How does a protein take hold of a helical surface on which carboxylates sit among aromatic and aliphatic side chains? Charged groups are costly to pull out of water, while their greasy neighbours favor being covered, and a binder has to accommodate both. That was the problem posed by this site on a YARHG domain-containing protein from Methylobacterium.

The target had this sequence: MAAAASIVLAGTLPALAQSCDELWYQRNLIYKEAGYCFKTANAIRSFGNAGCRFDNQADVPLSARDRAEVDSIRSMERSMRCAP

The binder, a nanobody, started as: QVQLQESGGGLVQPGGSLRLSCIASGRTSSIYTVGWFRQVPGKERTFVSGIRWSSGISYYVNSVKGRFTISRDRAKNTVYLQMNSLKPEDTAVYYCAASSTRIGFDYWGQGTQVTVSS

Structure prediction before any mutation:
């Protein structure tokens, strides 16, 4: 009875968890710090390519944790119907 | 456990400037990013700008790009938001938030009111 209300009593859930801009920033920050050379004008303008090392996203040496987090962020972006 | 305290809000005329400060205390070594959010009464809190604590890599939503600058001073555990060319639509309560992870924001300040009005 009270245990079933734990989902309803999620007062600990943030009122605003994440937005498309926030998710985009978080995902691309992982890539920037891993040395990715951005290709879109928006990403280049936001992060720059100074010191980048990898032209292809598939070649970026993401750890297993990095990959899992990128995948999680991409999943959230899809569920929110964020622009690609 | 990170505590955040904002300051620097106030009343300014359109075209004016304000500088917000966010002082972090507690386990500040765990901070990954700091963000600024704003909230208009009756609406959801929205992301404005973020900064990677270690590198200073920053981001701005389109509505503030070119007008707002986020920065940090790691020696003072402080993040700033310099707000220039303020418009009435920038009126909101501004919140500082910190993340210890790479997804989401875990710690929040109390907010500081910014009012842009003639």
């Amino acid at each position: 009875m009270a245990a079933a209300a734990s989902i309803v009593l999620a007062g600990t859930l943030p009122a605003l968890a994440q937005s498309c801009d926030e998710l985009w920033y978080q995902r691309n920050l992982i890539y920037k710090e891993a040395g990715y050379c951005f290709k879109t004008a928006n990403a280049i303008r936001s992060f720059g390519n100074a010191g980048c090392r990898f032209d292809n996203q598939a070649d970026v040496p993401l750890s297993a944790r990095d990959r899992a987090e990128v995948d999680s962020i991409r999943s959230m972006e899809r569920s929110m119907r964020c622009a690609p | 456990q990170v505590q955040l305290q904002e300051s620097g809000g106030g009343l300014v005329q359109p075209g004016g400037s304000l500088r917000l400060s966010c002082i972090a205390s507690g386990r500040t070594s765990s901070i990954y990013t700091v963000g600024w959010f704003r909230q208009v009464p009756g609406k959801e809190r929205t992301f404005v700008s973020g900064i990677r604590w270690s590198s200073g890599i920053s981001y701005y939503v389109n509505s503030v790009k070119g007008r707002f600058t986020i920065s940090r001073d790691r020696a003072k555990n402080t993040v700033y938001l310099q707000m220039n060319s303020l418009k009435p639509e920038d009126t909101a309560v501004y919140y500082c938030a910190a993340s210890s992870t790479r997804i989401g924001f875990d710690y929040w300040g109390q907010g500081t009111q910014v009012t842009v009005s003639s």

All structures here were computed, and every outcome came from comparing predicted interfaces, with nothing measured at the bench. Residues are numbered sequentially along each chain, without an antibody numbering scheme.

In the starting model, the binder's CDR2 laid R52, I57 and Y59 along the target helix running from D21 to E33, and Y32 in CDR1 also reached E33. From CDR3, R102 and I103 met a second helical stretch around target E69. Each step was made on the best design so far, which I will call the parent sequence, and was judged against it.

We began in CDR3 with R102→Y, and predicted affinity went down sharply. The arginine had formed salt bridges with target D66 and E69 and rested against I30, although it also lay near the positive R65. With tyrosine, the nanobody could not be placed reliably on the target. Pairing with the acids presumably mattered more than the nearby repulsion.

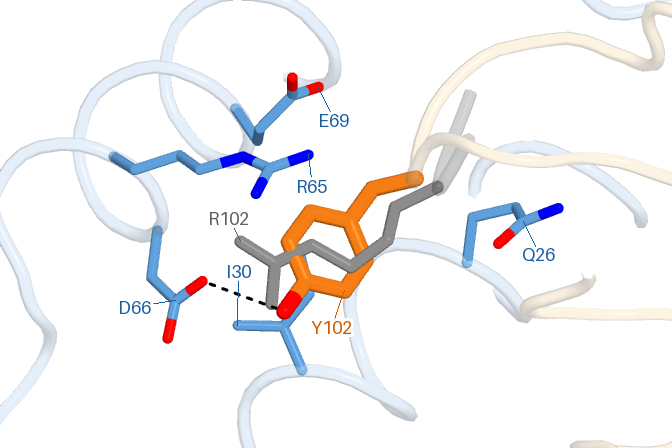
R102→Y is shown beside target I30, R65, D66 and E69, with the old side chain gray, the new one orange and target residues blue. Dashes in these pictures mark polar contacts in a single prediction; the text counts only contacts that most of the models share.

The next step combined Y32→F in CDR1 with Y59→F in CDR2, and there was reason to expect much weaker binding. Binder Y32 had hydrogen-bonded to target E33, and Y59 to target D21. Phenylalanine kept each ring but removed its hydroxyl, and no dependable complex emerged. That suggested a role for at least one of those bonds, without saying which.

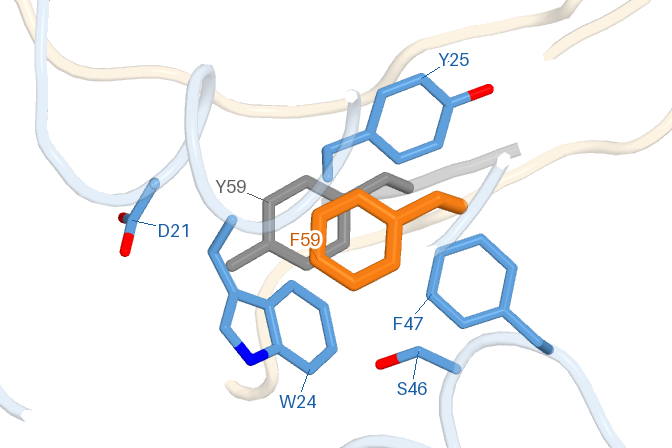
Y59→F is shown among target D21, W24, Y25, S46 and F47.

G50→P in CDR2, together with I103→Y in CDR3, probably made a better binder, according to the prediction. Glycine had only grazed target Y25, whereas proline packed against it. Tyrosine covered target E69 and I73 as isoleucine had, while binder G104 lost its backbone hydrogen bond to target Q26. Fuller packing may have outweighed that loss, though neither change could take the credit alone. Both were carried into the new parent sequence.

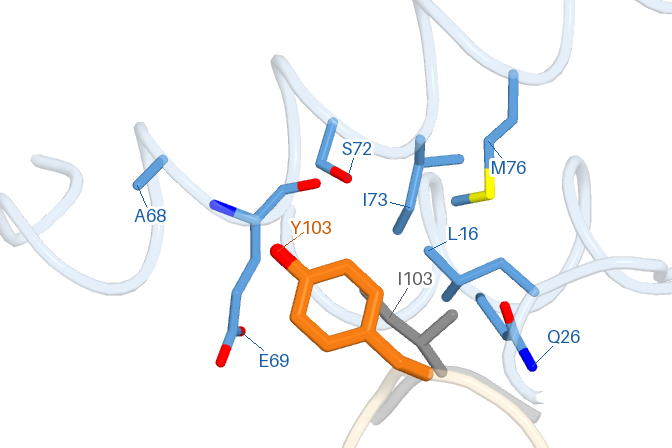
I103→Y appears with target Q26, E69, S72, I73 and M76.

For the variant carrying Y32→Q and Y103→F, predicted affinity fell. In this parent, binder Y32 leaned on target L29, and glutamine found no lasting partner. Phenylalanine at 103 left target E69 and I73 for Q18 and M76. Either the lost CDR1 contact or the relocated ring could have been responsible.

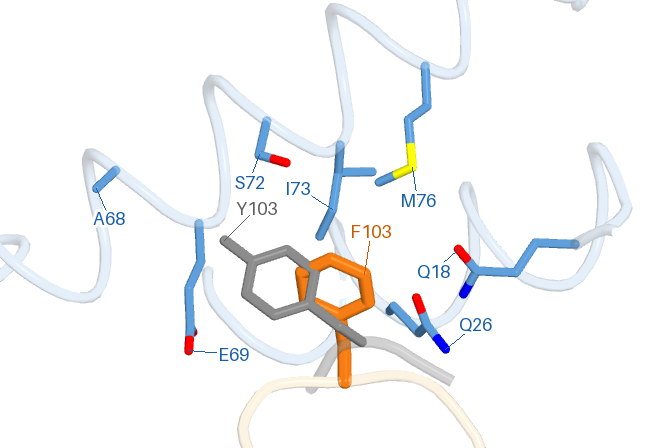
Y103→F is drawn with target Q18, E69, I73 and M76.

With R102→I, the expectation was weaker binding. Here the arginine had formed salt bridges with target E33 and D66. Isoleucine settled against target L29 and I30, a reasonable setting for a hydrocarbon, but offered the acids nothing. Binder Y103 picked up contact with target R65 and a hydrogen bond to D66, while binder Y32 came off L29. Apparently these rearrangements did not repay the lost charge.

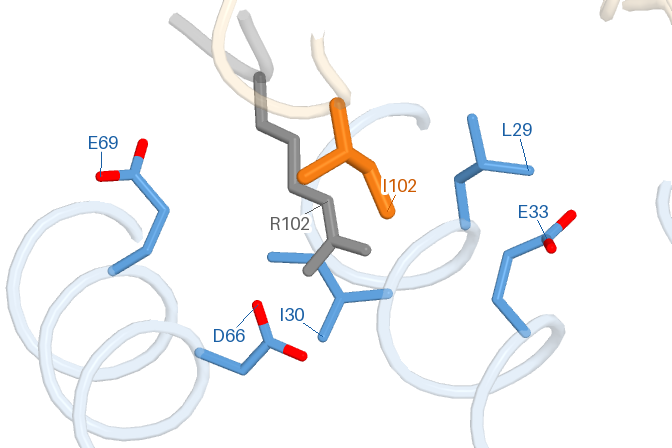
R102→I is seen near target L29, I30, E33, D66 and E69.

Pairing P50→Y in CDR2 with F105→A in CDR3 gave what was predicted to be a far worse binder. The proline had sat against target Y25 and the phenylalanine against target E22, and the variant had no trustworthy placement. Tyrosine may have crowded the first spot, or alanine may have left a gap at the second.

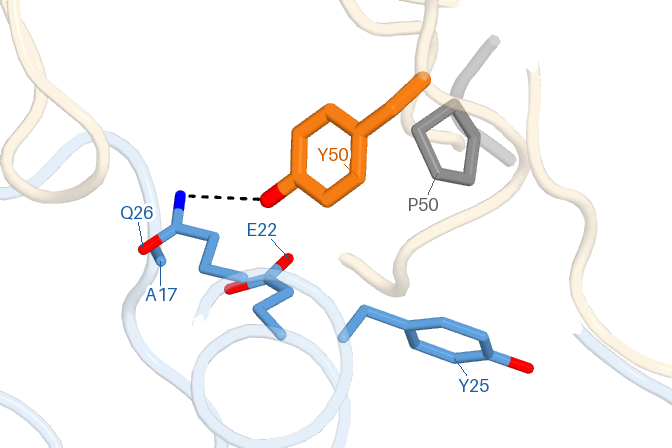
P50→Y is shown with target A17, E22, Y25 and Q26.

Then came Y59→A with Y103→T, and computed affinity went down. Alanine at 59 touched target Y25 and F47 but gave up W24 and the hydrogen bond to D21. Threonine at 103 kept only target I73. The whole nanobody shifted, so that its own framework F47 moved from target D21 and E22 to Y25, and its Y32 from target L29 to R65. One or both large side chains had plausibly helped to hold it in register.

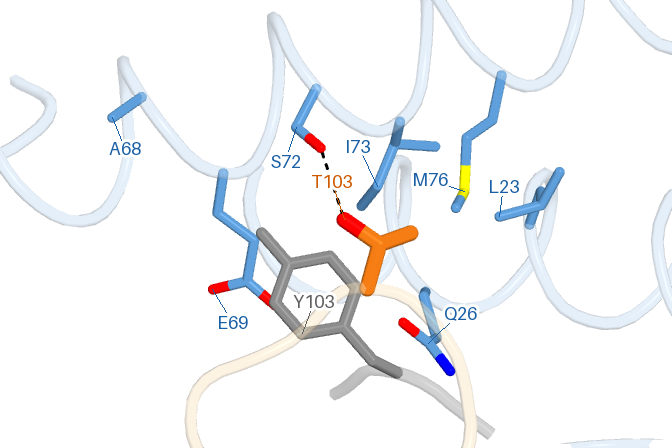
Y103→T is pictured beside target E69, S72, I73 and M76.

Within CDR2, R52→Y and I57→V together were expected to make binding much weaker. Binder R52 had formed a salt bridge with target E33, and I57 had nestled among target L29, K32 and F47. Both also made backbone hydrogen bonds to target Y25. The variant removed a charge and shortened a hydrophobic side chain, but its modelled arrangement was too uncertain to show which mattered.

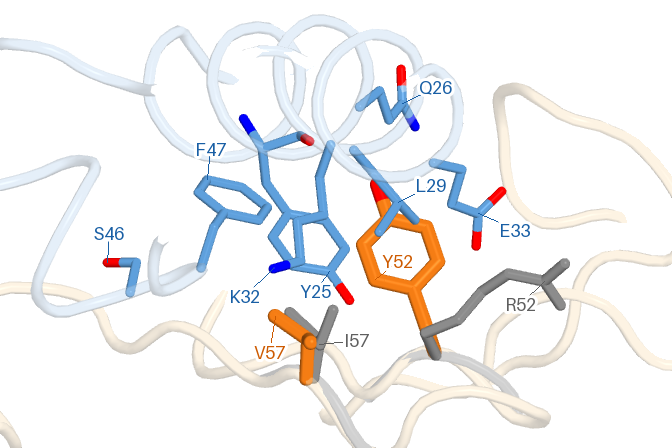
R52→Y and I57→V are laid onto the parent's pose, near target Y25, L29, K32, E33 and F47.

Y32→R with Y59→K was, by prediction, probably a much poorer binder. The tyrosine at 32 had covered target L29, and the one at 59 had lain across target D21, W24 and Y25. No convincing binding mode was found without them. Although the site was rich in acids, positive charge seemingly could not stand in for both rings.

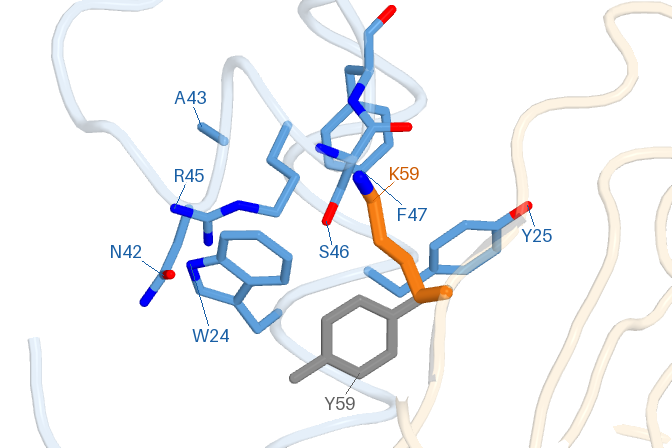
Y59→K is superimposed on the parent's pose, with target W24, Y25, R45, S46 and F47.

The following step was Y103→R alone, and predicted affinity went up. Arginine kept the packing against target E69 and I73, and added contact with Q18, a salt bridge to E69 and a hydrogen bond to S72. It seemed to suit this mixed patch because its hydrocarbon stem could lie along the surface while its charged tip reached polar partners. R103 joined P50 in the parent sequence.

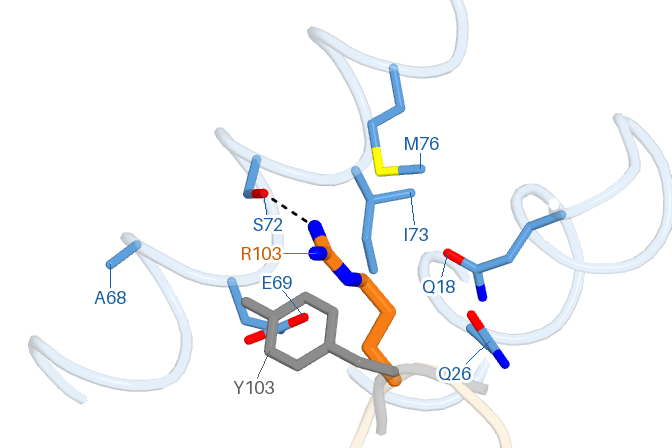
Y103→R is displayed among target Q18, E69, S72 and I73.

For Y32→F with R102→H, there was reason to expect weaker binding. In the new parent, binder Y32 both touched target L29 and hydrogen-bonded to E33, and phenylalanine kept only L29. Histidine, shorter than arginine and mostly uncharged, stayed on target I30 but lost the salt bridge to D66. The loosening spread, as binder I57 left target L29 and R103 let go of target S72 and I73.

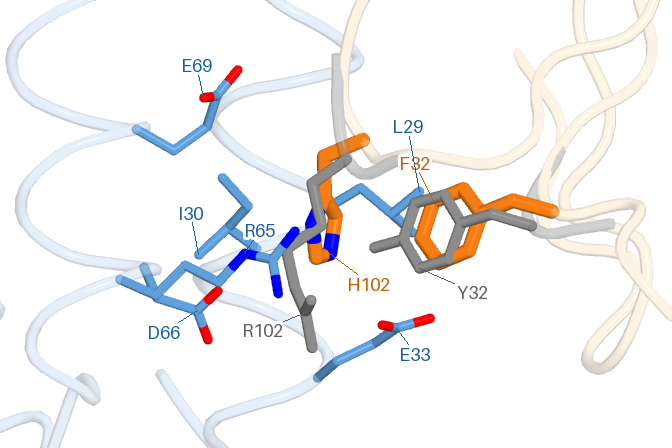
R102→H and Y32→F appear with target L29, I30, E33 and D66.

At the same positions, Y32→M and R102→N yielded a far worse binder in the calculation. Methionine held no consistent contact with the target, and asparagine merely brushed target D66 and E69. Binder R103 also slipped off target I73. The likely cost was losing polar bonds and packing at both positions at once.

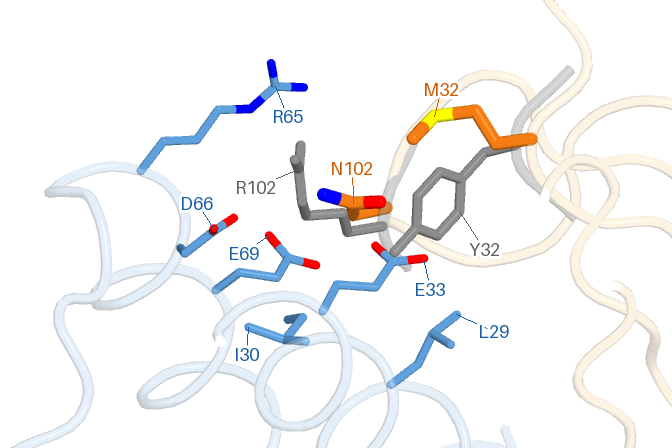
R102→N and Y32→M are drawn beside target L29, E33, D66 and E69.

With Y32→H by itself, predicted affinity stayed about the same. Histidine hardly reached target L29 and made no hydrogen bond to E33, and binder R103 again lost target I73. So the tyrosine's contacts looked dispensable, at least with histidine in its place. This hinted that the partner changes had weighed more in the earlier pairs involving position 32, though it did not prove it. The parent sequence kept Y32.

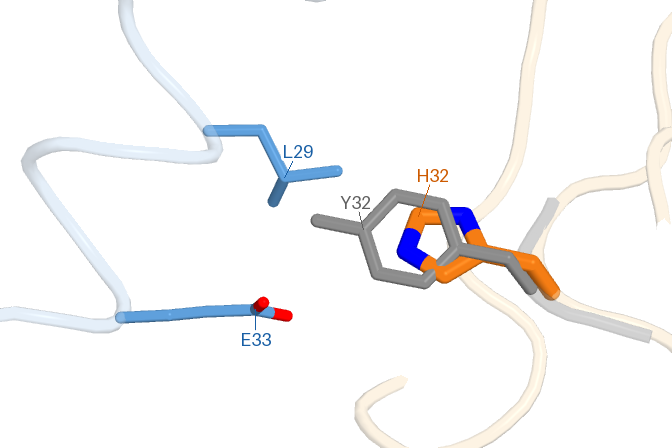
Y32→H is shown next to target L29 and E33.

Back in CDR2, R52→D was expected to weaken binding greatly. Aspartate preserved the backbone hydrogen bond to target Y25 and the contact with L29, but put a negative charge beside E33, where there had been a salt bridge. Binder R102 now paired with E33, while I57 and R103 each lost some packing. The charge reversal was the most natural explanation, and help from another arginine apparently could not offset it.

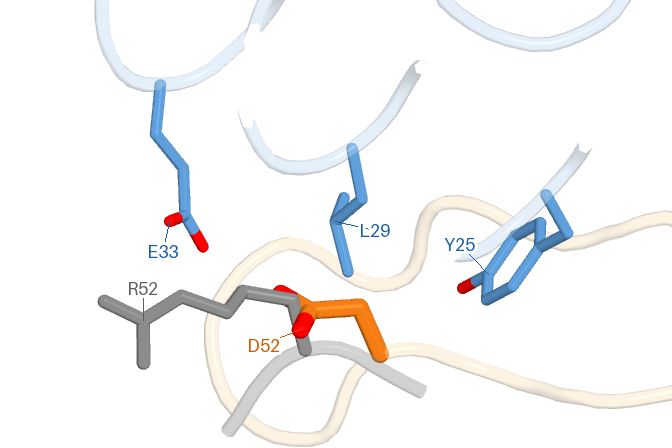
R52→D is viewed against target Y25, L29 and E33.

P50→A came out of the prediction as probably a much worse binder. Alanine still rested on target Y25, and the binder's framework R45 even gained contact with target L16, so the contacts did not explain the drop. Proline restricts the backbone and may have held this part of CDR2 in a useful shape, but that remained an inference.

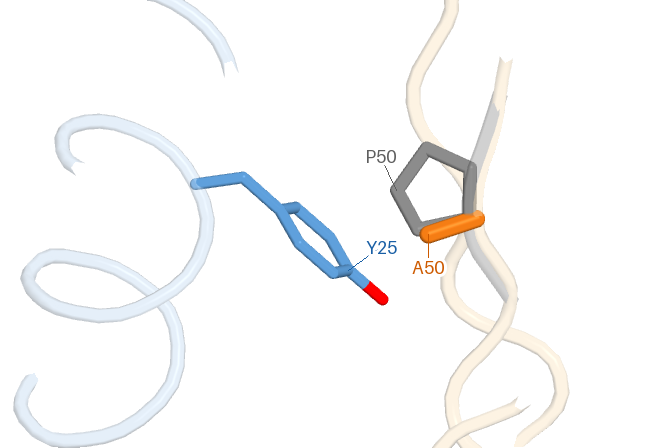
P50→A is pictured with target Y25.

For R52→L, modelled affinity dropped steeply. Arginine had lain against target L29 while pairing with E33, and with leucine the complex could not be modelled with any assurance. Leucine brought no repelling charge, so, taken with the aspartate result, this suggested that the position needed arginine's reach and positive charge.

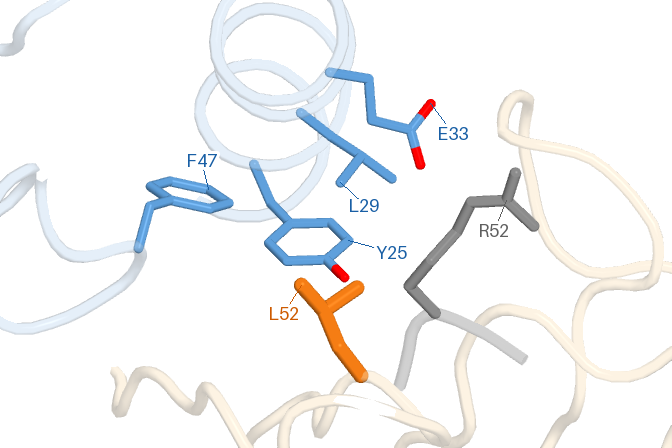
R52→L is seen with target Y25, L29, E33 and F47.

T33→E in CDR1, combined with R52→G, gave reason to expect far weaker binding. The threonine had only skimmed target Y25 and L29, while glycine removed the side chain that paired with target E33. No reliable orientation was found. This fitted the other losses of R52, although a new carboxylate near an acidic surface might have added its own penalty.

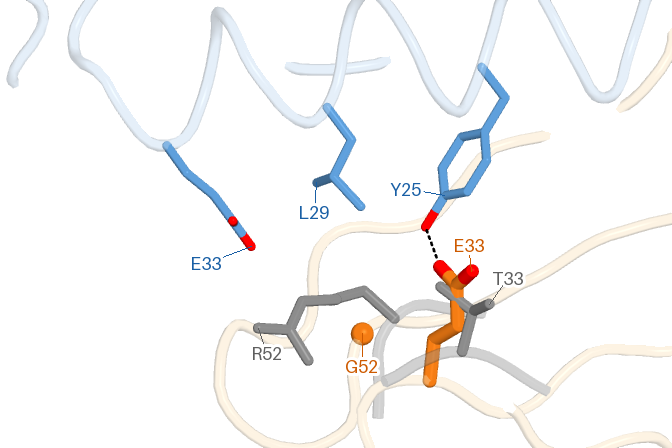
R52→G and T33→E are shown near target Y25, L29 and E33.

S58→Y, in CDR2, was computed to be probably a worse binder. Serine had made only glancing contact with target Y25 and S46, and the much larger tyrosine did no more. Binder R103 lost target I73, but that had also happened in the neutral Y32→H step, so the contacts offered no clear cause. Serine stayed.

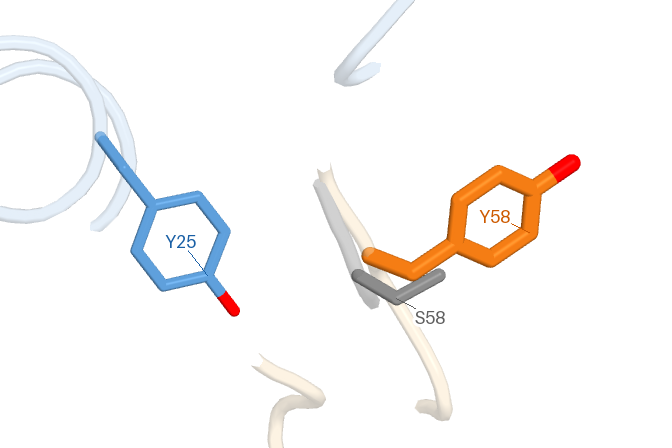
S58→Y is drawn alongside target Y25.

The best design overall therefore differed from the start by G50→P and I103→R, the latter reached by way of tyrosine. It was predicted to bind far better than the starting nanobody, with moderate confidence in the modelled interface.

Its sequence was: QVQLQESGGGLVQPGGSLRLSCIASGRTSSIYTVGWFRQVPGKERTFVSPIRWSSGISYYVNSVKGRFTISRDRAKNTVYLQMNSLKPEDTAVYYCAASSTRRGFDYWGQGTQVTVSS

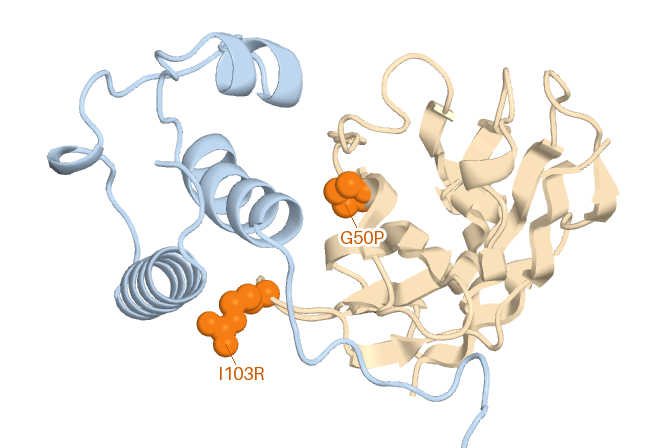
The whole final complex is shown with the target pale blue, the binder pale orange and the changed side chains, P50 and R103, as orange spheres.

So what did this target want from a binder? The predictions favored long, positive side chains that met particular acids while lying across their hydrophobic neighbours: R52 at target E33 and L29, R102 at target D66 and I30, and R103 at target E69 and I73, with a hydrogen bond to S72. They also favored proline at binder position 50, against target Y25, where alanine was no substitute.

Around these, the preferred design kept Y59 as a hydrogen-bonding ring at target D21, W24 and Y25, I57 as a hydrophobic contact with target L29, K32 and F47, and F105 as a ring against target E22. Those positions were changed only in pairs, so their individual worth was less certain. Binder position 32 accepted histidine about as well as tyrosine.

The predictions argued against an acid or a plain hydrocarbon at binder position 52, against uncharged replacements at 102, and against a bulky tyrosine at 58. Nor did they reward swapping the rings at 32 and 59 together for basic residues. On this surface, they favored positive charge where a side chain could both reach a carboxylate and pack along the way.